Client: The target is an SCP domain-containing protein from Clitoria ternatea, possibly a single domain of it, with this sequence: MCYITLAQDSPEEYLDEHNKARAEVGVGPLKWNETIAAYALKYAKLMVEKNCDVAPSRGPYGESQALGVEMSGADAVTLWLSEKPNYELKSNKCVFGECSHYTQMVWRNSTDLGCASLKCPTVGVFIICNYSPPGNIKGETPY

The starting nanobody is: DVQLVESGGGLVQPGGSLRLSCAASESIASSKFWAWYRQGPGEQRELVAVIFGRRNTYYADSVKGRFTISRDNAKNMVYLLMSNLRPEDTAVYYCNRLLGEPWGQGTQVTVSS

In silico complex, binder last:
Amino acid sequence: MCYITLAQDSPEEYLDEHNKARAEVGVGPLKWNETIAAYALKYAKLMVEKNCDVAPSRGPYGESQALGVEMSGADAVTLWLSEKPNYELKSNKCVFGECSHYTQMVWRNSTDLGCASLKCPTVGVFIICNYSPPGNIKGETPY
Amino acid sequence: DVQLVESGGGLVQPGGSLRLSCAASESIASSKFWAWYRQGPGEQRELVAVIFGRRNTYYADSVKGRFTISRDNAKNMVYLLMSNLRPEDTAVYYCNRLLGEPWGQGTQVTVSS
């Protein structure tokens, strides 16, 4: 018998906060993509094998990662969204700290989302989201 | 509505230290995220430090290694320990739940010789 617990990491857990933030800036919603989610899960498994010595996957998607003790998918999205005050649309720059997770979340041309989360023993929960088409194109604004 | 009272600010010389405190009218345990923000003269309010749960901390690059955010759910307090302070750290400092409203009055930190 295999037990699977999906309550904290359903597609809606990731999508809801993304799409709320996107609506706030007038861009269309992301939709869940099972192919992208499978990519995210495959990479998350690799990160668990490496004891979450995290690194970018360097694949064909936009990408955001998080690592934290007892962190849920929704918590990771909230953390990425918290970069919003660091981004200045007028100059298209991070005026303080990082903002690239936020700009990817609200990237107009990105239409699809897939995410995964897995526990790394003794380290925390690794969470990854991937976006297609990728955002954060140098010189372009997210909205 | 959560009412927030920041304290511990003051005038300090460059290289000095301060500990900011944040008292909330409701239990801070009700939110997984707490944060410190700052606002310098003529600037927008900026995120400085975030604590998730009891020990996951995240910092703006400009303060990393110098500032430490912590929380004590039993005392219902959030703290910011600031060390090796610089003139550019001069600002009004605010605490809040991450992305929260409304704001408290803040506490002024002035780093000047």

Consultant: Every structure and every change in binding discussed here is a computational prediction, and none is an experimental observation.

Client: The first round changes the binder's Leu98 to Tyr, numbering straight along the chain with no antibody scheme. What happens?

Consultant: It brings a large predicted loss. Leu98, in CDR3, rests against Thr78 and Ser82 on a target helix. With tyrosine there, the model cannot place the nanobody with confidence, so there are no new contacts to read. The longer, rigid ring may not fit the way this design sits on the helix. The starting design remains the template, the best so far and the one the next substitution is made on.

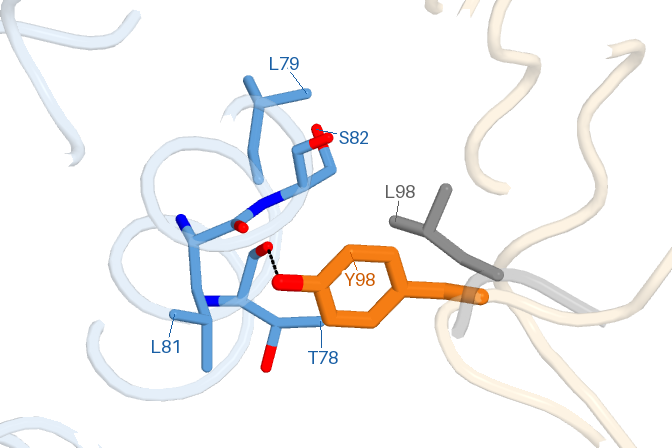
Binder Leu98 to Tyr near target Thr78, Leu79, Leu81 and Ser82, with the old side chain in gray, the new one in orange and the target's residues in blue. Throughout, dashed lines are the polar contacts of just the one model drawn; only those that persist from model to model count as bonds in the text.

Client: What about Leu98 to Ile?

Consultant: The modelled interaction is essentially unchanged. Isoleucine keeps the contact with the target's Ser82 but no longer reaches Thr78, while the binder's framework residue Gln44 picks up a contact with target Val95. Isoleucine is as hydrophobic as leucine and the same size, though it branches closer to the backbone, and the small differences may cancel out. The template keeps Leu98.

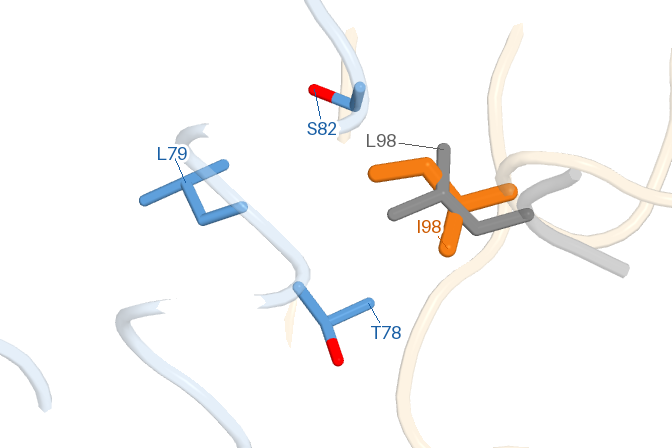
Binder Leu98 to Ile, shown with target Thr78, Leu79 and Ser82.

Client: The next round takes Phe33 to Ile. How does that fare?

Consultant: The modelled interaction gets much weaker. Phe33, in CDR1, lies across the target's Asp75, Thr78 and Leu79, covering neighbouring turns of the helix. The isoleucine variant has no reliable docking position. Since both side chains are hydrophobic, I infer that the breadth and flat shape of the ring matter here. Phe33 stays.

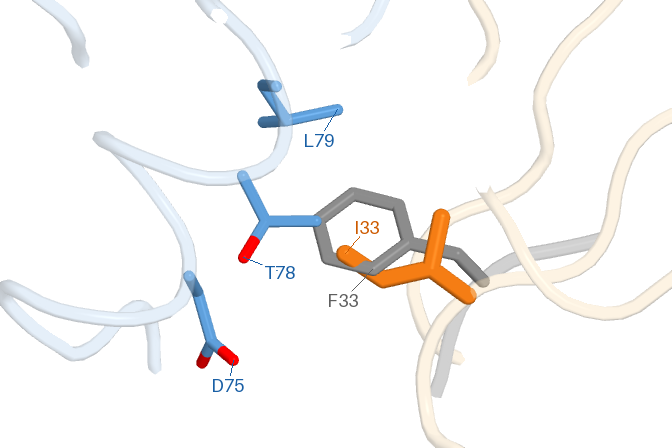
Binder Phe33 to Ile, shown with target Asp75, Thr78 and Leu79.

Client: And Asn56 to Ala, in CDR2?

Consultant: That is a predicted gain. Asn56 sits against Gly68 and Val69 on a target strand and hydrogen bonds to the Val69 backbone. Alanine cannot make that side-chain bond, and it touches target Glu70 instead as the nanobody shifts. In the new position, the binder's Thr57 forms a backbone-to-backbone hydrogen bond with Val69, and its Arg55 lies against Glu70 and makes a salt bridge with it.

Client: Does the shift cost anything?

Consultant: The binder's Phe33 loses touch with target Asp75 and Leu79, and its Glu46 with target Phe96. The trade is apparently worthwhile, perhaps because the small methyl group lets CDR2 settle against the strand. A side-chain hydrogen bond is not always worth keeping if removing it allows a better arrangement. The Ala56 design becomes the template.

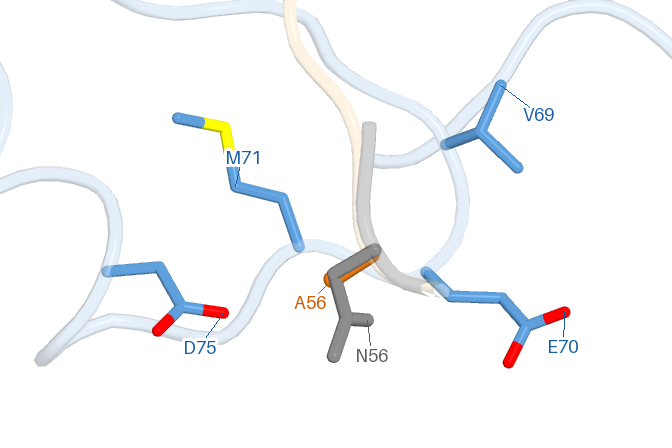
Binder Asn56 to Ala near target Val69, Glu70, Met71 and Asp75, with the old binder laid onto the new pose.

Client: On that template, what does Tyr58 to Phe do?

Consultant: The prediction hardly moves. Tyr58, in CDR2, leans on the target's Leu79, and phenylalanine does the same. The substitution removes only the hydroxyl, which suggests that the ring does the work against this hydrophobic side chain. With nothing gained, the template retains Tyr58.

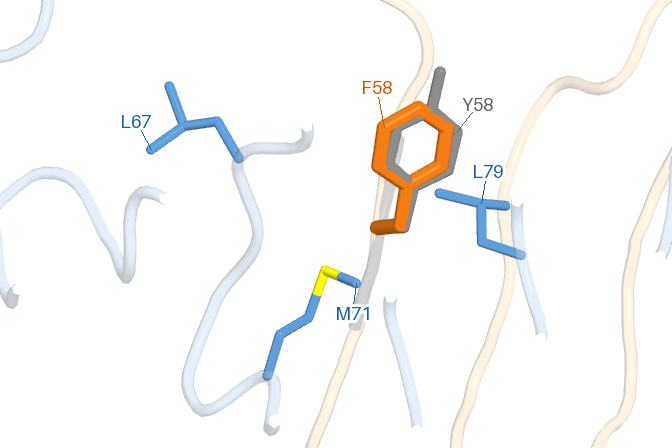
Binder Tyr58 to Phe, shown with target Leu67, Met71 and Leu79.

Client: How about Ser31 to Ala?

Consultant: A large predicted loss follows. Neither serine nor alanine at this CDR1 position makes lasting contact with the target, so the contacts do not explain it. The serine hydroxyl might help shape the loop that carries the binder's Lys32 and Phe33, but that is conjecture. Ser31 is kept.

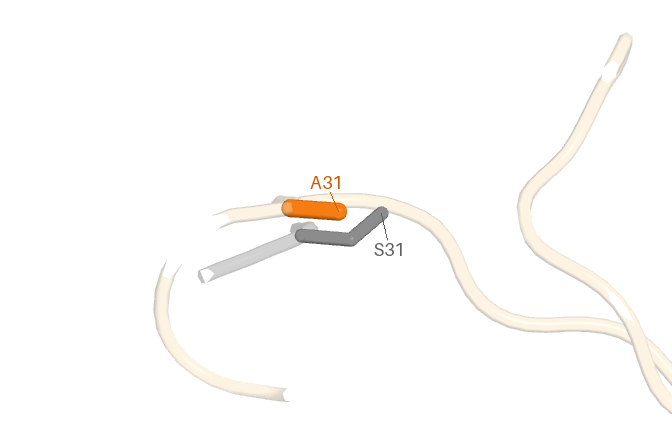
Binder Ser31 to Ala, with no target residue close enough to be drawn.

Client: Suppose Tyr58 goes to Asn.

Consultant: Then the modelled interaction becomes far weaker. Where tyrosine offers the target's Leu79 a broad nonpolar face, asparagine has only a short polar amide, and no trustworthy arrangement of the complex emerges. It is probably both too short and too polar to cover a leucine. The template is unchanged.

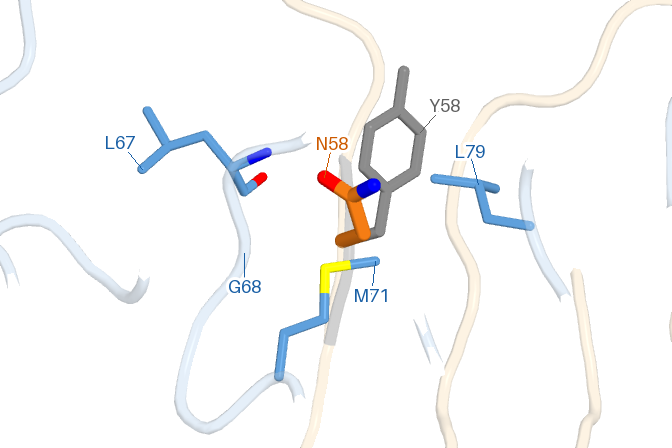
Binder Tyr58 to Asn near target Leu67, Gly68, Met71 and Leu79, with the variant laid onto the template's pose.

Client: And Tyr58 to Val?

Consultant: This too is a large predicted loss. The ring that meets target Leu79 is gone, and the nanobody's placement becomes uncertain. Valine is nonpolar, so hydrophobic character alone seems insufficient. With phenylalanine tolerated and both smaller residues disfavored, the likely requirement is the reach and surface of an aromatic ring. Tyr58 stays.

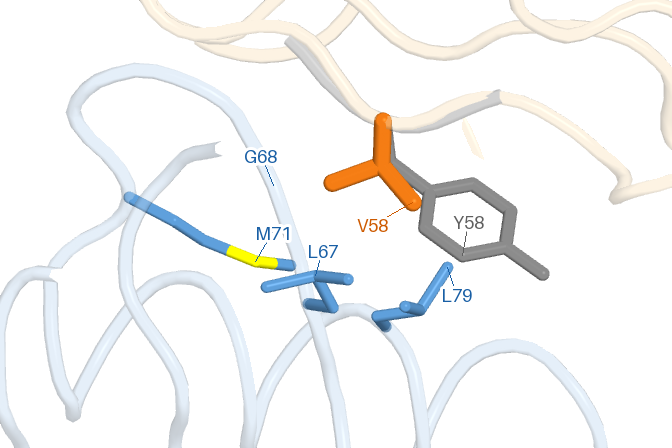
Binder Tyr58 to Val near target Leu67, Gly68, Met71 and Leu79, with the variant laid onto the template's pose.

Client: What comes of Phe52 to Tyr?

Consultant: The modelled interaction weakens sharply. In the template, Phe52 of CDR2 nestles against the target's Met71 and Asp75, where a loop leads into the helix. With tyrosine, the model settles on no dependable binding mode. The added hydroxyl may crowd the site, or be buried without a hydrogen-bond partner. Phenylalanine and tyrosine look interchangeable at position 58 but not here, and Phe52 is retained.

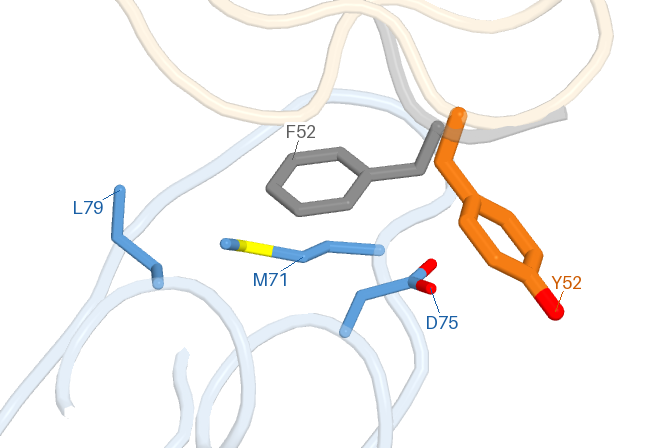
Binder Phe52 to Tyr near target Met71, Asp75 and Leu79, with the variant laid onto the template's pose.

Client: And if Phe52 goes to Glu?

Consultant: The predicted loss is again large, and no convincing complex is available to inspect. Glutamate removes the ring that covers target Met71, and it would put a negative charge close to target Asp75. Both substitutions at this position add polar atoms, so I infer that it prefers a wholly nonpolar side chain. The template stands.

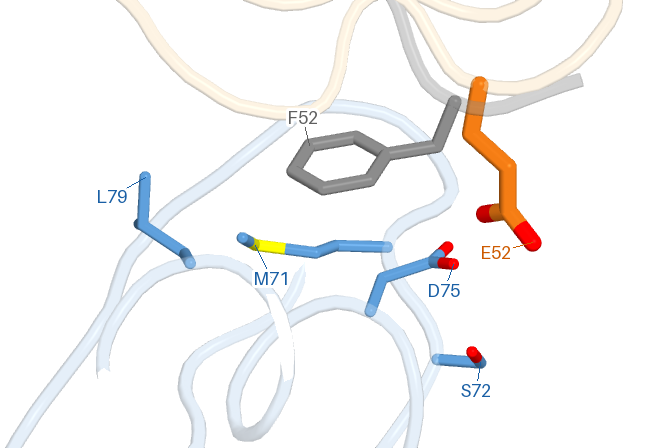
Binder Phe52 to Glu near target Met71, Ser72, Asp75 and Leu79, with the variant laid onto the template's pose.

Client: What does Ala56 to Trp give?

Consultant: It gives a much weaker modelled interaction. Ala56 sits against target Glu70, right beside the backbone bond between binder Thr57 and target Val69. The tryptophan variant cannot be positioned with any certainty. So bulky a side chain plausibly holds CDR2 away from the strand. Ala56 remains.

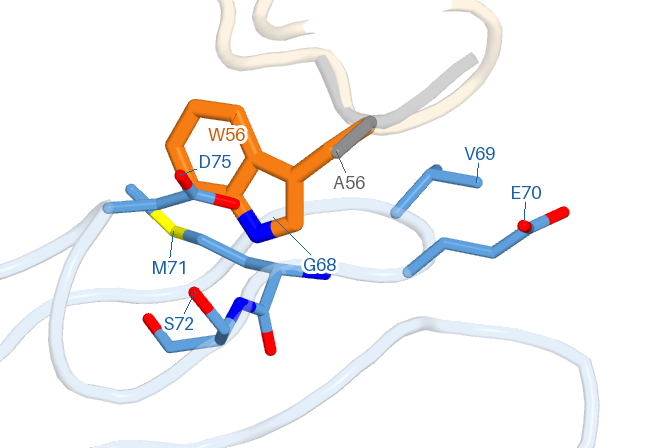
Binder Ala56 to Trp near target Gly68, Val69, Glu70, Met71, Ser72 and Asp75, with the variant laid onto the template's pose.

Client: This round changes Arg54 to Glu. What is the result?

Consultant: The modelled interaction gets stronger. Neither residue at this CDR2 position keeps a steady hold on the target, so direct contacts offer no explanation. The nearby target residues Glu70 and Asp75 are acidic, which also argues against simple charge attraction. Reversing the charge next to the binder's Arg55 might steady the loop, though that is only a guess. Glu54 joins Ala56 in the template.

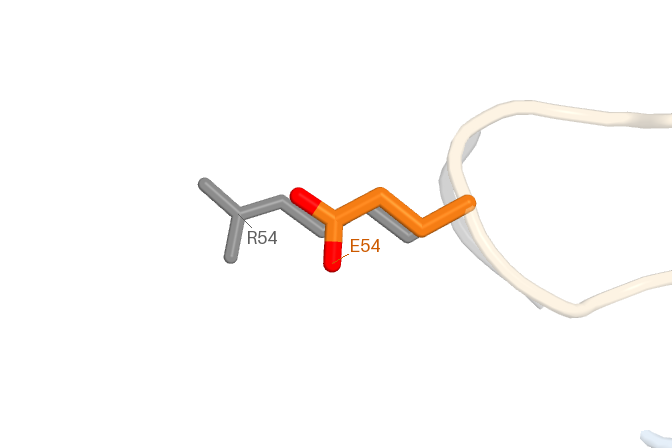
Binder Arg54 to Glu, with no target residue near enough to be drawn.

Client: With Glu54 in place, how does Ala56 to Ser do?

Consultant: It produces a large predicted loss. Alanine rests on target Glu70, whereas serine only grazes Gly68 and Val69, and the nanobody moves. The binder's Arg55 no longer lies snugly against Glu70, and its Gln44 loses hydrogen bonds to the backbone of target Val95 and Gly97. Binder Asp61 also comes close to target Glu98, bringing like charges together. Binder Phe33 regains target Asp75 and binder Glu46 regains target Phe96, but these evidently do not compensate.

Asparagine, tryptophan and serine all do worse than alanine in the predictions, which suggests that this position needs to be both small and nonpolar. The template keeps Ala56.

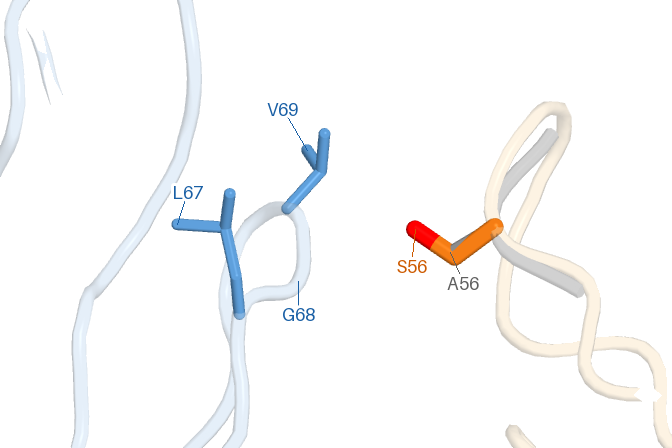
Binder Ala56 to Ser near target Leu67, Gly68 and Val69, with the old binder laid onto the new pose.

Client: Now Leu98 to Tyr comes up on the current template. What is predicted?

Consultant: A large gain. Tyrosine keeps leucine's contacts with target Thr78 and Ser82 and extends along the helix to Leu81. The binder's Leu99 gives up its own contact with Leu81, while its Phe33 gains one with Ser82. The broader ring appears to cover this face of the helix more fully.

Client: How does that square with the first round?

Consultant: The substitution is identical, but the template now carries Ala56 and Glu54. The shift that accompanies Ala56 may make room for the ring, although no variant separates its role from that of Glu54. A substitution's predicted effect can reverse once the rest of the binder changes. Tyr98 is carried forward.

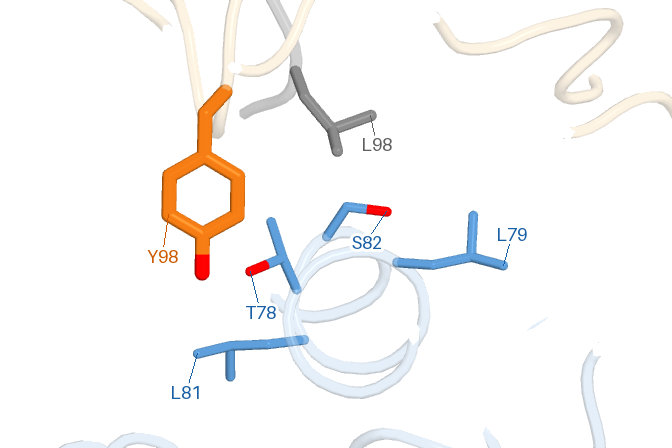
Binder Leu98 to Tyr, shown with target Thr78, Leu79, Leu81 and Ser82.

Client: What about Thr57 to Pro?

Consultant: The modelled interaction is far weaker. Thr57 bonds to target Val69 through its backbone, and with proline the model finds no credible placement. Proline has no amide hydrogen to donate and restricts the backbone's shape, and either property could break that pairing. Thr57 stays.

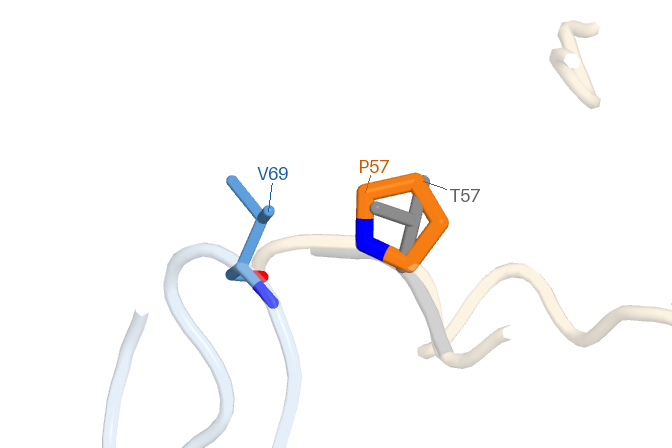
Binder Thr57 to Pro near target Val69, with the variant laid onto the template's pose.

Client: Which design is best overall?

Consultant: It is the one combining Asn56 to Ala, Arg54 to Glu and Leu98 to Tyr. It shows a large predicted gain over the start, and its interface is modelled with confidence. Its sequence is: DVQLVESGGGLVQPGGSLRLSCAASESIASSKFWAWYRQGPGEQRELVAVIFGERATYYADSVKGRFTISRDNAKNMVYLLMSNLRPEDTAVYYCNRYLGEPWGQGTQVTVSS

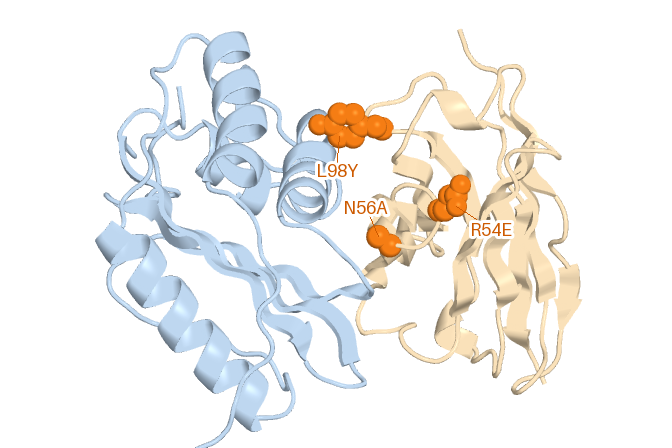
The whole final complex, with the target in pale blue, the binder in pale orange and the side chains that differ from the start as orange spheres.

Client: So what does this target want from a binder?

Consultant: The predictions favor aromatic cover for its helix. The binder's Phe33 lies on target Thr78 and Ser82, and Phe52 on Met71, Asp75 and Leu79. Position 58 needs a ring against Leu79, with tyrosine or phenylalanine serving about equally. Tyr98 spans Thr78, Leu81 and Ser82, though it is favored only in the design that already has Ala56 and Glu54.

At the neighbouring strand and loop, they favor a small nonpolar residue at binder position 56 and a backbone at 57 that can pair with target Val69. The best model also has salt bridges from binder Lys32 to target Asp75 and from binder Arg55 to target Glu70. Binder Leu99 meets target Ser82 and Pro85, and binder Gln44 meets target Phe96 and the Val95 backbone. These four binder residues are never substituted, so their importance is untested.

The predictions argue against smaller side chains at binder positions 33 and 58, added polarity at 52, bulk or polarity at 56, and proline at 57. They also favor Ser31 over alanine and Glu54 over arginine, so positions with no steady target contact still deserve attention.